Q: The target is an HTH cro/C1-type domain-containing protein from Pseudomonadota, with the sequence MNTRYPLKTLSQLRPLLVGFRKKQGLTQKEVSARLGVTQQTYARLEANPETASIERLFRVFNVLGIEMTLCETQAAESDAPARDDSPARREAW

The starting minibinder is SPEDEERFLIVLLIVADWVDDFEGGLVDREKAIANLREVLEEQRGRAFYRILRRIIQQTIRYIRSQ

Predicted starting complex, target first:
Amino acid sequence: MNTRYPLKTLSQLRPLLVGFRKKQGLTQKEVSARLGVTQQTYARLEANPETASIERLFRVFNVLGIEMTLCETQAAESDAPARDDSPARREAW
Amino acid sequence: SPEDEERFLIVLLIVADWVDDFEGGLVDREKAIANLREVLEEQRGRAFYRILRRIIQQTIRYIRSQ
Repeated sequence: MNTRYPLKTLSQLRPLLVGFRKKQGLTQKEVSARLGVTQQTYARLEANPETASIERLFRVFNVLGIEMTLCETQAAESDAPARDDSPARREAW
Repeated sequence: SPEDEERFLIVLLIVADWVDDFEGGLVDREKAIANLREVLEEQRGRAFYRILRRIIQQTIRYIRSQ
């Protein structure tokens, strides 16, 4: 079952990263090894993920089994209980 | 220095995470202690080394008491 976590502020990222890492049974040392960085480098990212590059965050997401989904805000019109399916960005010209 | 202060805080978070992983059963006592000793050794020569050593020694005593 895929749980979706709406991100309203970037400060929500830290508890999510910690929670997903522990759910995967991974120590910070193990995550850092998979990323090819030191434990201190990973711990710095985990403590303040709002300061990390998007590239670094995506690599962490891969290791932790996190998928980032971007949703259009207009999906609220349906107001249906299932809100798992707004993949599209409209193409801009 | 501000860089040493930030580094010290990150290292303290690493120590806390090893304790949390031990208490949650992710790592056993001996693995937690070995990694805490490694964390301390990696900071040899830093201005905060002596206070970190005291913190880690107390942390190891706690882990052994569990």

A: All binding outcomes here are predictions, drawn from complexes that are themselves modelled rather than measured.

Q: The first mutant changes binder Arg37 to Glu in helix 2 and Thr59 to Ala in helix 3. Neither original residue has a steady target contact. Is it predicted to bind more strongly than the start?

A: Yes, more strongly, and both substitutions carry forward. The new residues make no steady contact either. Elsewhere, binder Glu6 gains packing against target Arg44, while binder Ile10 loses target Ala43. The contacts offer no clear explanation, and neither substitution can be credited alone.

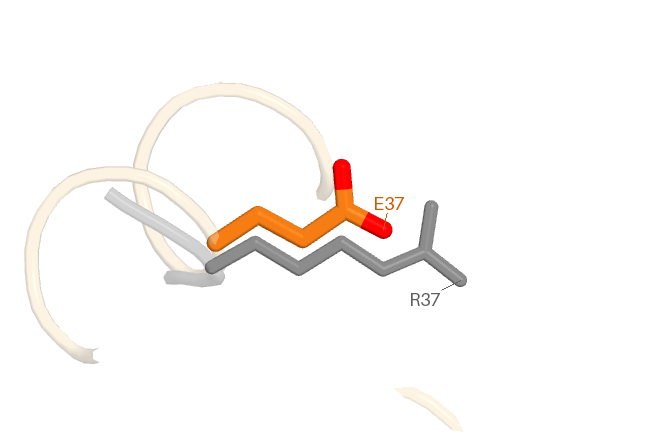
Binder Arg37 to Glu, with the old side chain gray and the new one orange; target residues, blue in close-ups, are too distant to appear. These views use one predicted model apiece and draw its polar contacts as dashes; the text follows the consensus of the predictions, so the two can differ.

Q: Binder Ile10 in helix 1 rests against target Arg44, and binder Leu26 in the loop against target Gly25. With Ile10 to Asn and Leu26 to Phe, would binding suffer?

A: Yes, predicted binding suffers greatly, with no reliable placement on the target. A polar Asn may spoil the packing, or Phe may be too bulky, but their effects cannot be separated.

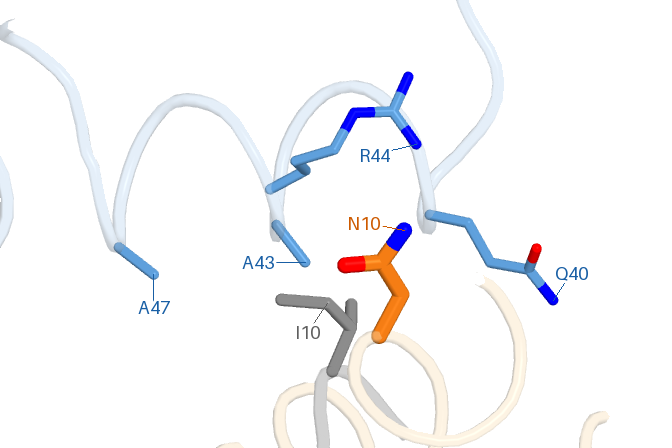
Binder Ile10 to Asn, with target Gln40, Ala43, Arg44 and Ala47.

Q: Binder Glu38 in helix 2 forms a salt bridge with target Lys29. Is Glu38 to Met likely to make the binder stickier?

A: No, likely far less sticky, and no dependable complex emerges. Met cannot form the salt bridge, though that need not be the cause.

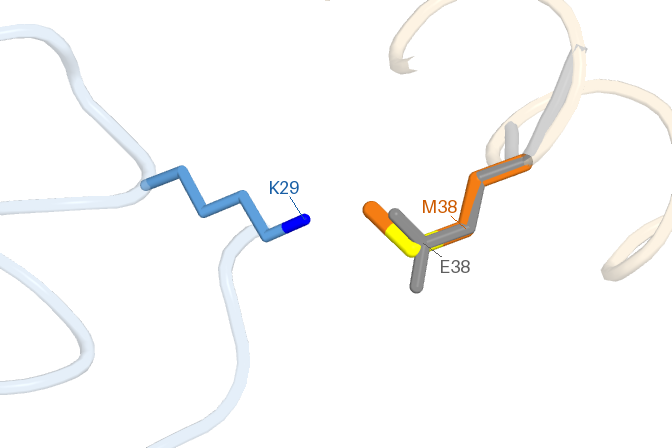
Binder Glu38 to Met, overlaid on the earlier pose beside target Lys29.

Q: Does binder Glu38 to Asp, a shorter acid facing target Lys29, give a stronger binder than the best design so far?

A: No, the prediction is about equivalent, so Glu stays. Asp only grazes Lys29, which suggests that the bridge is dispensable and that its loss alone does not explain the Met result.

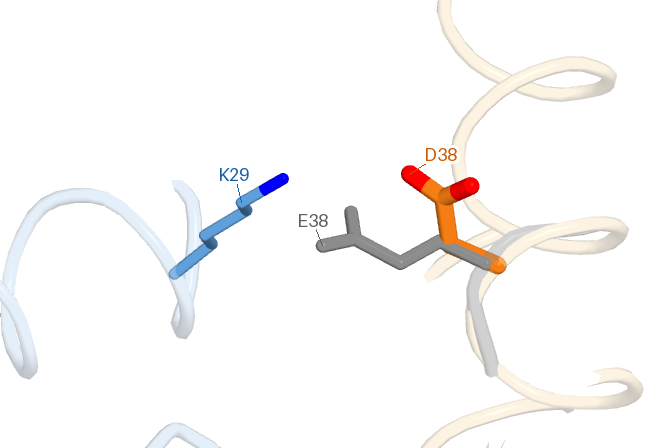
Binder Glu38 to Asp, with target Lys29.

Q: Binder Ile14 in helix 1 nestles against target Gln39, Gln40 and Ala43, while binder Glu42 in helix 2 just brushes that Gln40. Would Ile14 to Ala with Glu42 to His hurt binding?

A: Yes, modelled binding drops sharply, and the binder's position becomes uncertain. Ala is probably too small to cover the patch under Ile14, although His42 may contribute.

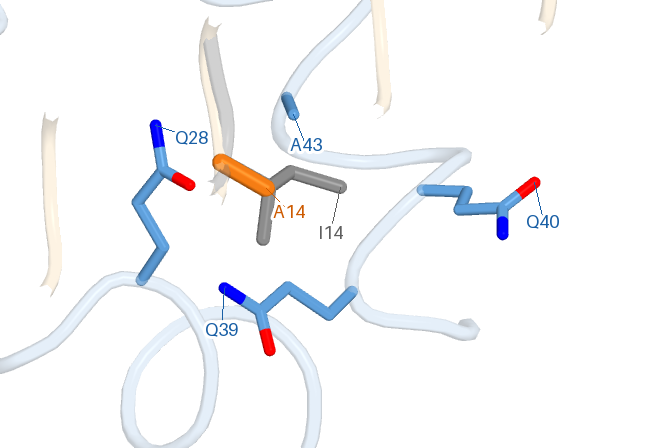
Binder Ile14 to Ala, overlaid on the earlier pose with target Gln28, Gln39, Gln40 and Ala43.

Q: Binder Glu6 in helix 1 lies against target Arg44 and forms a salt bridge with it; binder Val27 in the loop skims target Thr27. Are Glu6 to Asp and Val27 to Leu together likely to make it stickier?

A: No, likely much less sticky, with no trustworthy binding arrangement. Asp keeps the charge but may lack the reach, and the larger Leu could also disturb the loop.

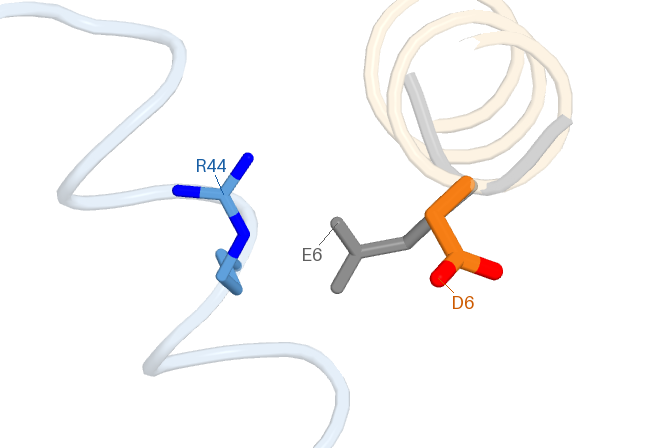
Binder Glu6 to Asp, overlaid on the earlier pose beside target Arg44.

Q: Binder Lys31 in helix 2 makes a salt bridge with target Glu30. Is the Lys31 to Glu mutant a stronger binder?

A: Yes, it is predicted to be stronger and becomes the best design so far. Glu31 has no steady target contact, while binder Ile10 regains target Ala43. The bridge is apparently unnecessary. Extra negative charge may suit a site rich in Arg and Lys, but the contacts do not establish that.

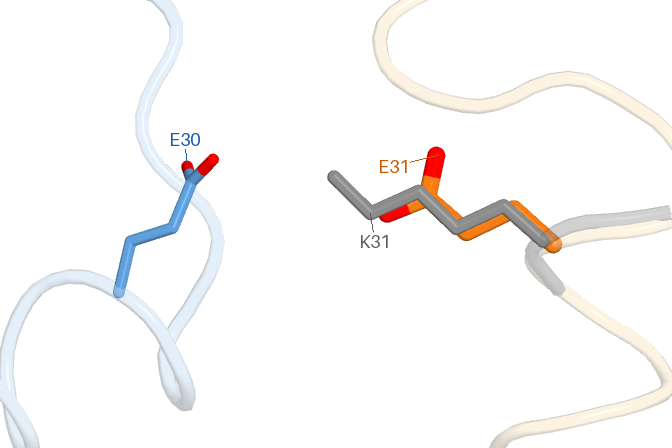
Binder Lys31 to Glu, with target Glu30.

Q: If binder Leu26, the loop residue against target Gly25, becomes Glu, would binding suffer?

A: Yes, heavily in the prediction, which leaves the docking unresolved. Glycine offers mainly backbone to lean on, and a charged group probably loses favorable contact with water there.

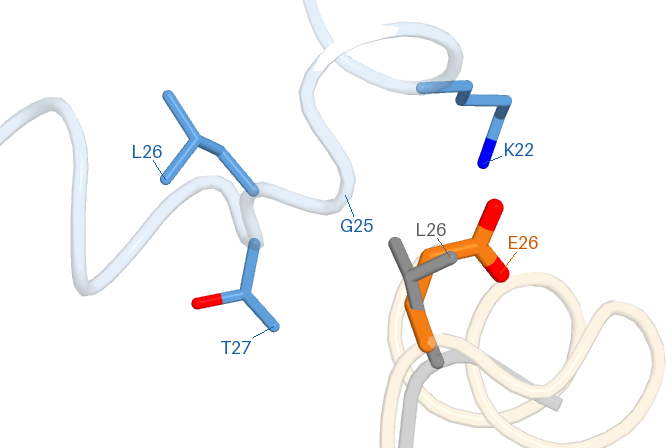
Binder Leu26 to Glu, with target Lys22, Gly25, Leu26 and Thr27.

Q: Binder Asp21 in helix 1 forms salt bridges with target Arg21 and Lys22. Is Asp21 to Asn likely to make the binder stickier?

A: No, likely far less sticky, and it has no convincing placement. Asn is similar in size but neutral, which points to the negative charge as the important feature.

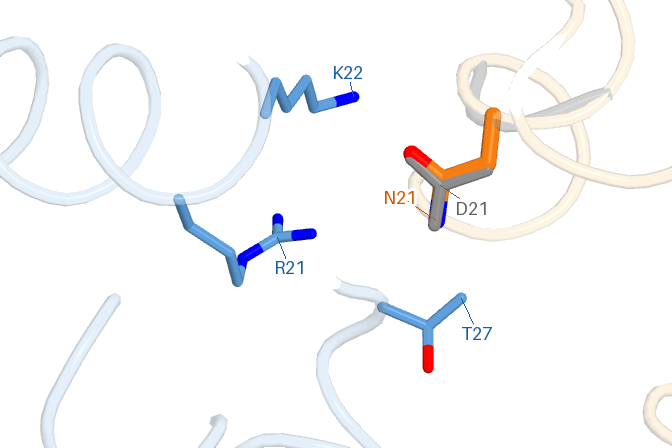
Binder Asp21 to Asn, overlaid on the earlier pose with target Arg21, Lys22 and Thr27.

Q: Binder Leu13 in helix 1 scarcely reaches target Arg14 and Ala47, and binder Glu38 pairs with target Lys29. Does Leu13 to Glu with Glu38 to Ile give a stronger binder?

A: No, computed binding is about the same, and neither is kept. Glu13 forms a salt bridge with Arg14, while Ile38 only brushes Lys29. One bridge may offset the other, or both may matter little. Position 38 can evidently do without an acid here, leaving the Met result unexplained.

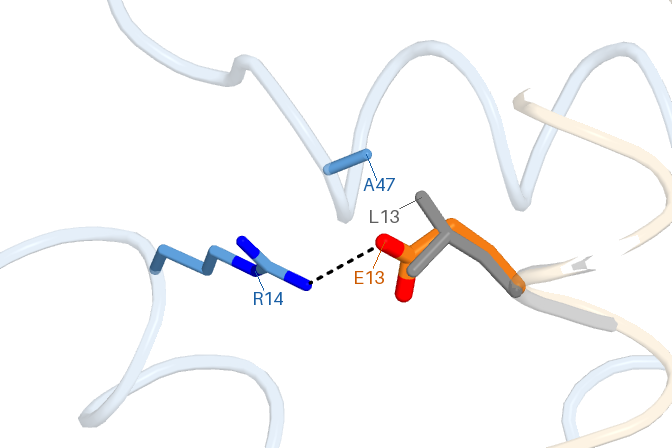
Binder Leu13 to Glu, with target Arg14 and Ala47.

Q: Would binding suffer with binder Leu26 to Ile, at the loop's contact with target Gly25?

A: No, it is predicted to improve, making this the best design so far. Ile26 touches target Lys22 as well as Gly25, although binder Ile10 loses target Ala43. Ile is still nonpolar but branches nearer the backbone, a shape that may fit this surface better.

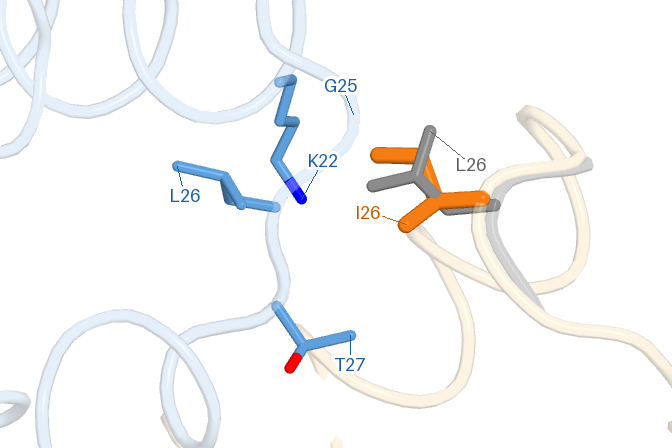
Binder Leu26 to Ile, with target Lys22, Gly25, Leu26 and Thr27.

Q: Binder Glu6 to Lys reverses the charge paired with target Arg44. Is that likely to make it stickier?

A: No, likely less sticky. Lys6 holds no steady target contact, so the loss of both the salt bridge and the packing is a plausible reason.

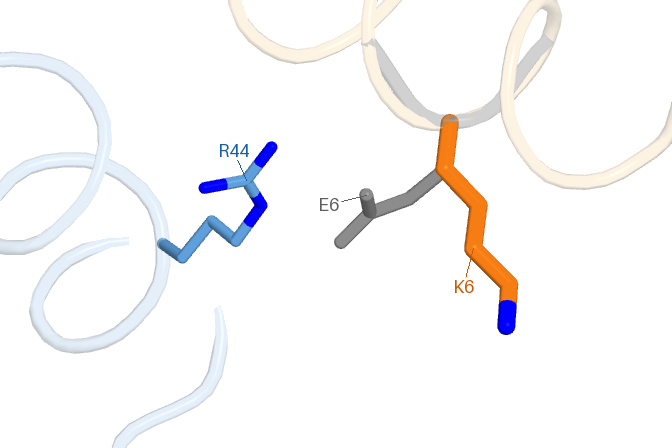
Binder Glu6 to Lys, with target Arg44.

Q: In helix 1, binder Arg7 lightly touches target Gln40, and binder Ile14 covers target Gln39, Gln40 and Ala43. Is a mutant with Arg7 to Gln and Ile14 to His stronger?

A: No, it is predicted to be far weaker, with no reliable bound structure. The polar His ring may fit poorly where Ile sits. Both mutants replacing Ile14 fare badly, but each carries a second substitution.

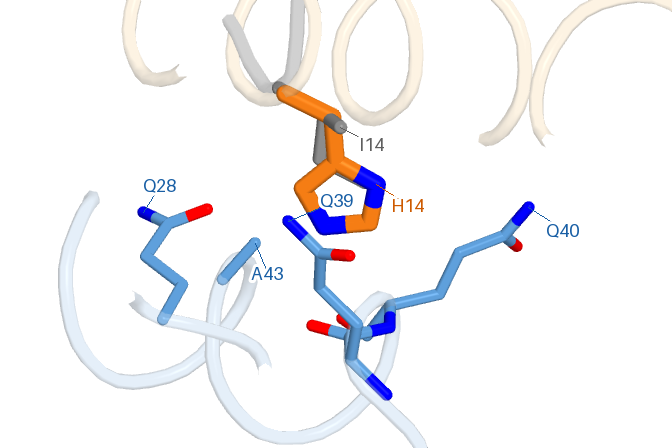
Binder Ile14 to His, overlaid on the earlier pose with target Gln28, Gln39, Gln40 and Ala43.

Q: With binder Glu6 to Arg, replacing the acidic partner of target Arg44, would binding suffer?

A: Yes, it is expected to suffer. Arg6 puts a positive charge close to Arg44, probably turning attraction into repulsion.

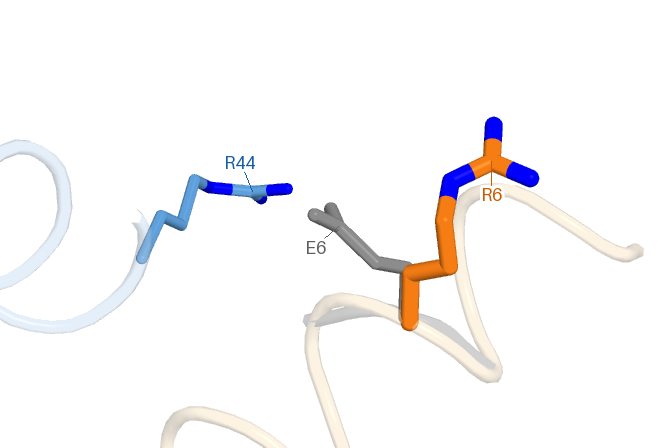
Binder Glu6 to Arg, with target Arg44.

Q: Binder Asp20 in helix 1 has a salt bridge to target Lys22. Is Asp20 to Trp likely to make the binder stickier?

A: No, likely much less sticky. Trp20 lies against target Val18 and Lys22, and binder Ile10 picks up target Gln40. The added packing apparently cannot make up for the lost charge pair.

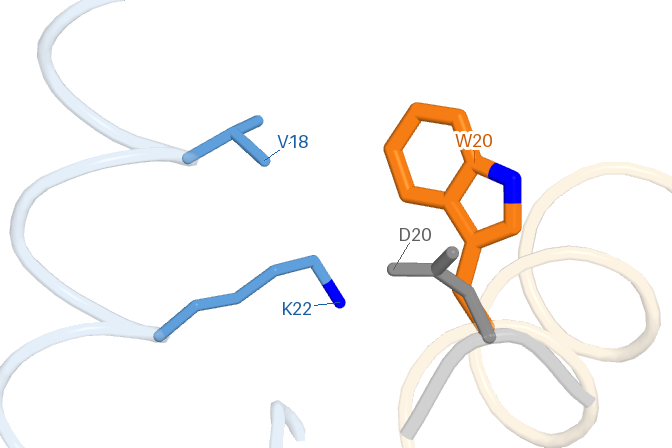
Binder Asp20 to Trp, with target Val18 and Lys22.

Q: Binder Ile26 leans on target Lys22 and Gly25. Is the Ile26 to Asn mutant stronger than the best design so far?

A: No, it is computed to be far weaker, and its placement is uncertain. Like Glu, Asn is polar, which supports a preference for a nonpolar side chain of suitable shape here.

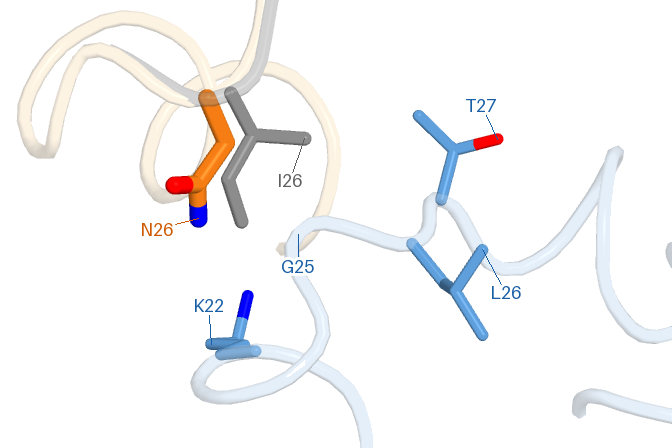
Binder Ile26 to Asn, overlaid on the earlier pose with target Lys22, Gly25, Leu26 and Thr27.

Q: Binder Asp17 in helix 1 bridges to target Arg21 and Lys22, rests against target Gln28, and sits near the like charge of target Glu46. Would Asp17 to Gln hurt binding?

A: Yes, predicted binding falls steeply, without a well-defined complex. The salt bridges probably outweigh any repulsion from Glu46, and the longer Gln may also fit poorly.

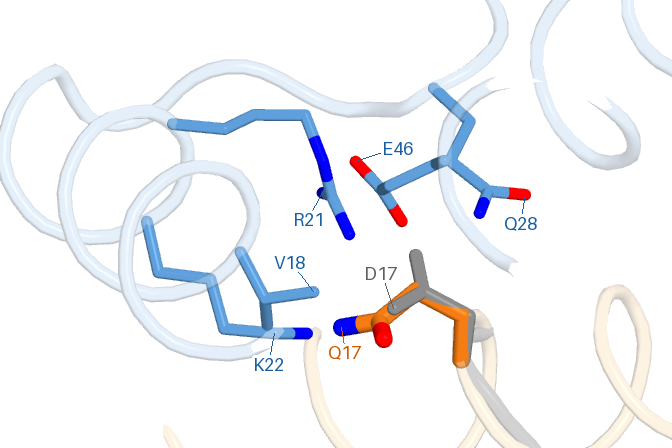
Binder Asp17 to Gln, overlaid on the earlier pose with target Val18, Arg21, Lys22, Gln28 and Glu46.

Q: Is binder Glu6 to Ser, which makes the partner of target Arg44 small and neutral, likely to make it stickier?

A: No, likely far less sticky, with no dependable docking. Ser has neither the charge nor the reach of Glu, and the substitutions here suggest that both count. The contacts do not explain why Ser costs more than Lys or Arg.

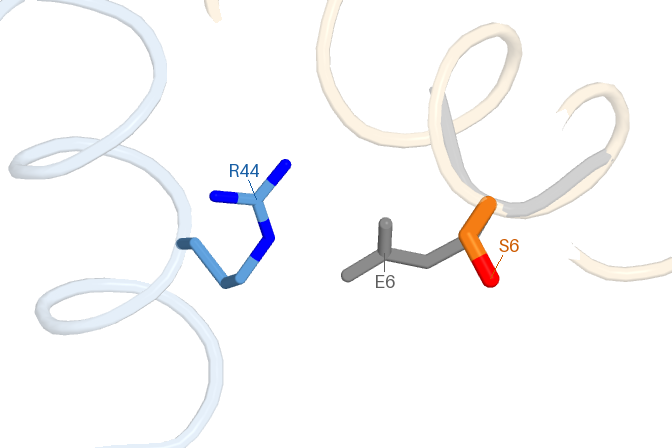
Binder Glu6 to Ser, overlaid on the earlier pose beside target Arg44.

Q: Binder Trp18 in helix 1 spreads across target Thr27, Lys29 and Gln39. Is the Trp18 to Tyr mutant a stronger binder?

A: No, it is predicted to be much weaker. Tyr18 keeps its packing against Gln39 and adds a hydrogen bond to it, but loses Thr27 and Lys29. Binder Asn35 also loses its hydrogen bond to target Lys29, while binder Ile10 gains target Gln40. The broader Trp ring seems necessary to span this patch.

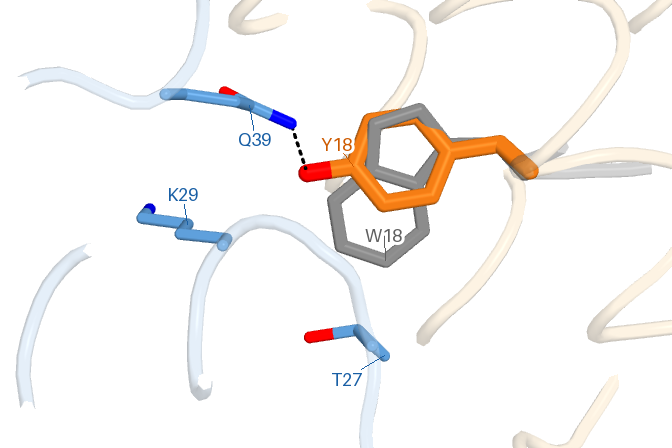
Binder Trp18 to Tyr, with target Thr27, Lys29 and Gln39.

Q: Which design is best overall?

A: The one combining Leu26 to Ile, Lys31 to Glu, Arg37 to Glu and Thr59 to Ala. It is predicted to bind far better than the start, with a confidently modelled interface. Its sequence is SPEDEERFLIVLLIVADWVDDFEGGIVDREEAIANLEEVLEEQRGRAFYRILRRIIQQAIRYIRSQ

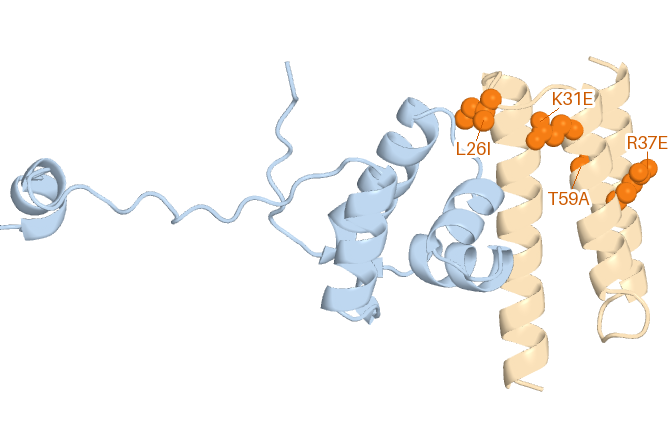
The final complex, with the target pale blue, the binder pale orange and side chains that differ from the start as orange spheres.

Q: What does this target want from a binder?

A: The predictions favor acids along binder helix 1: Asp17 and Asp21 for target Arg21 and Lys22, Asp20 for that same Lys22, and Glu6 for target Arg44. They also favor a broad aromatic, binder Trp18, across target Thr27, Lys29 and Gln39, and a branched nonpolar residue, binder Ile26, against target Lys22 and Gly25. Binder Ile10 and Ile14 appear to supply useful packing, though that evidence comes from paired substitutions.

Salt bridges from binder helix 2 seem less important: position 31 does better as Glu without one, and position 38 tolerates Asp, though not Met. The predictions argue against neutralizing the helix 1 interface acids, reversing the charge at position 6, putting polar residues at 26, or trading Trp18 for Tyr, even when a replacement adds contacts of its own.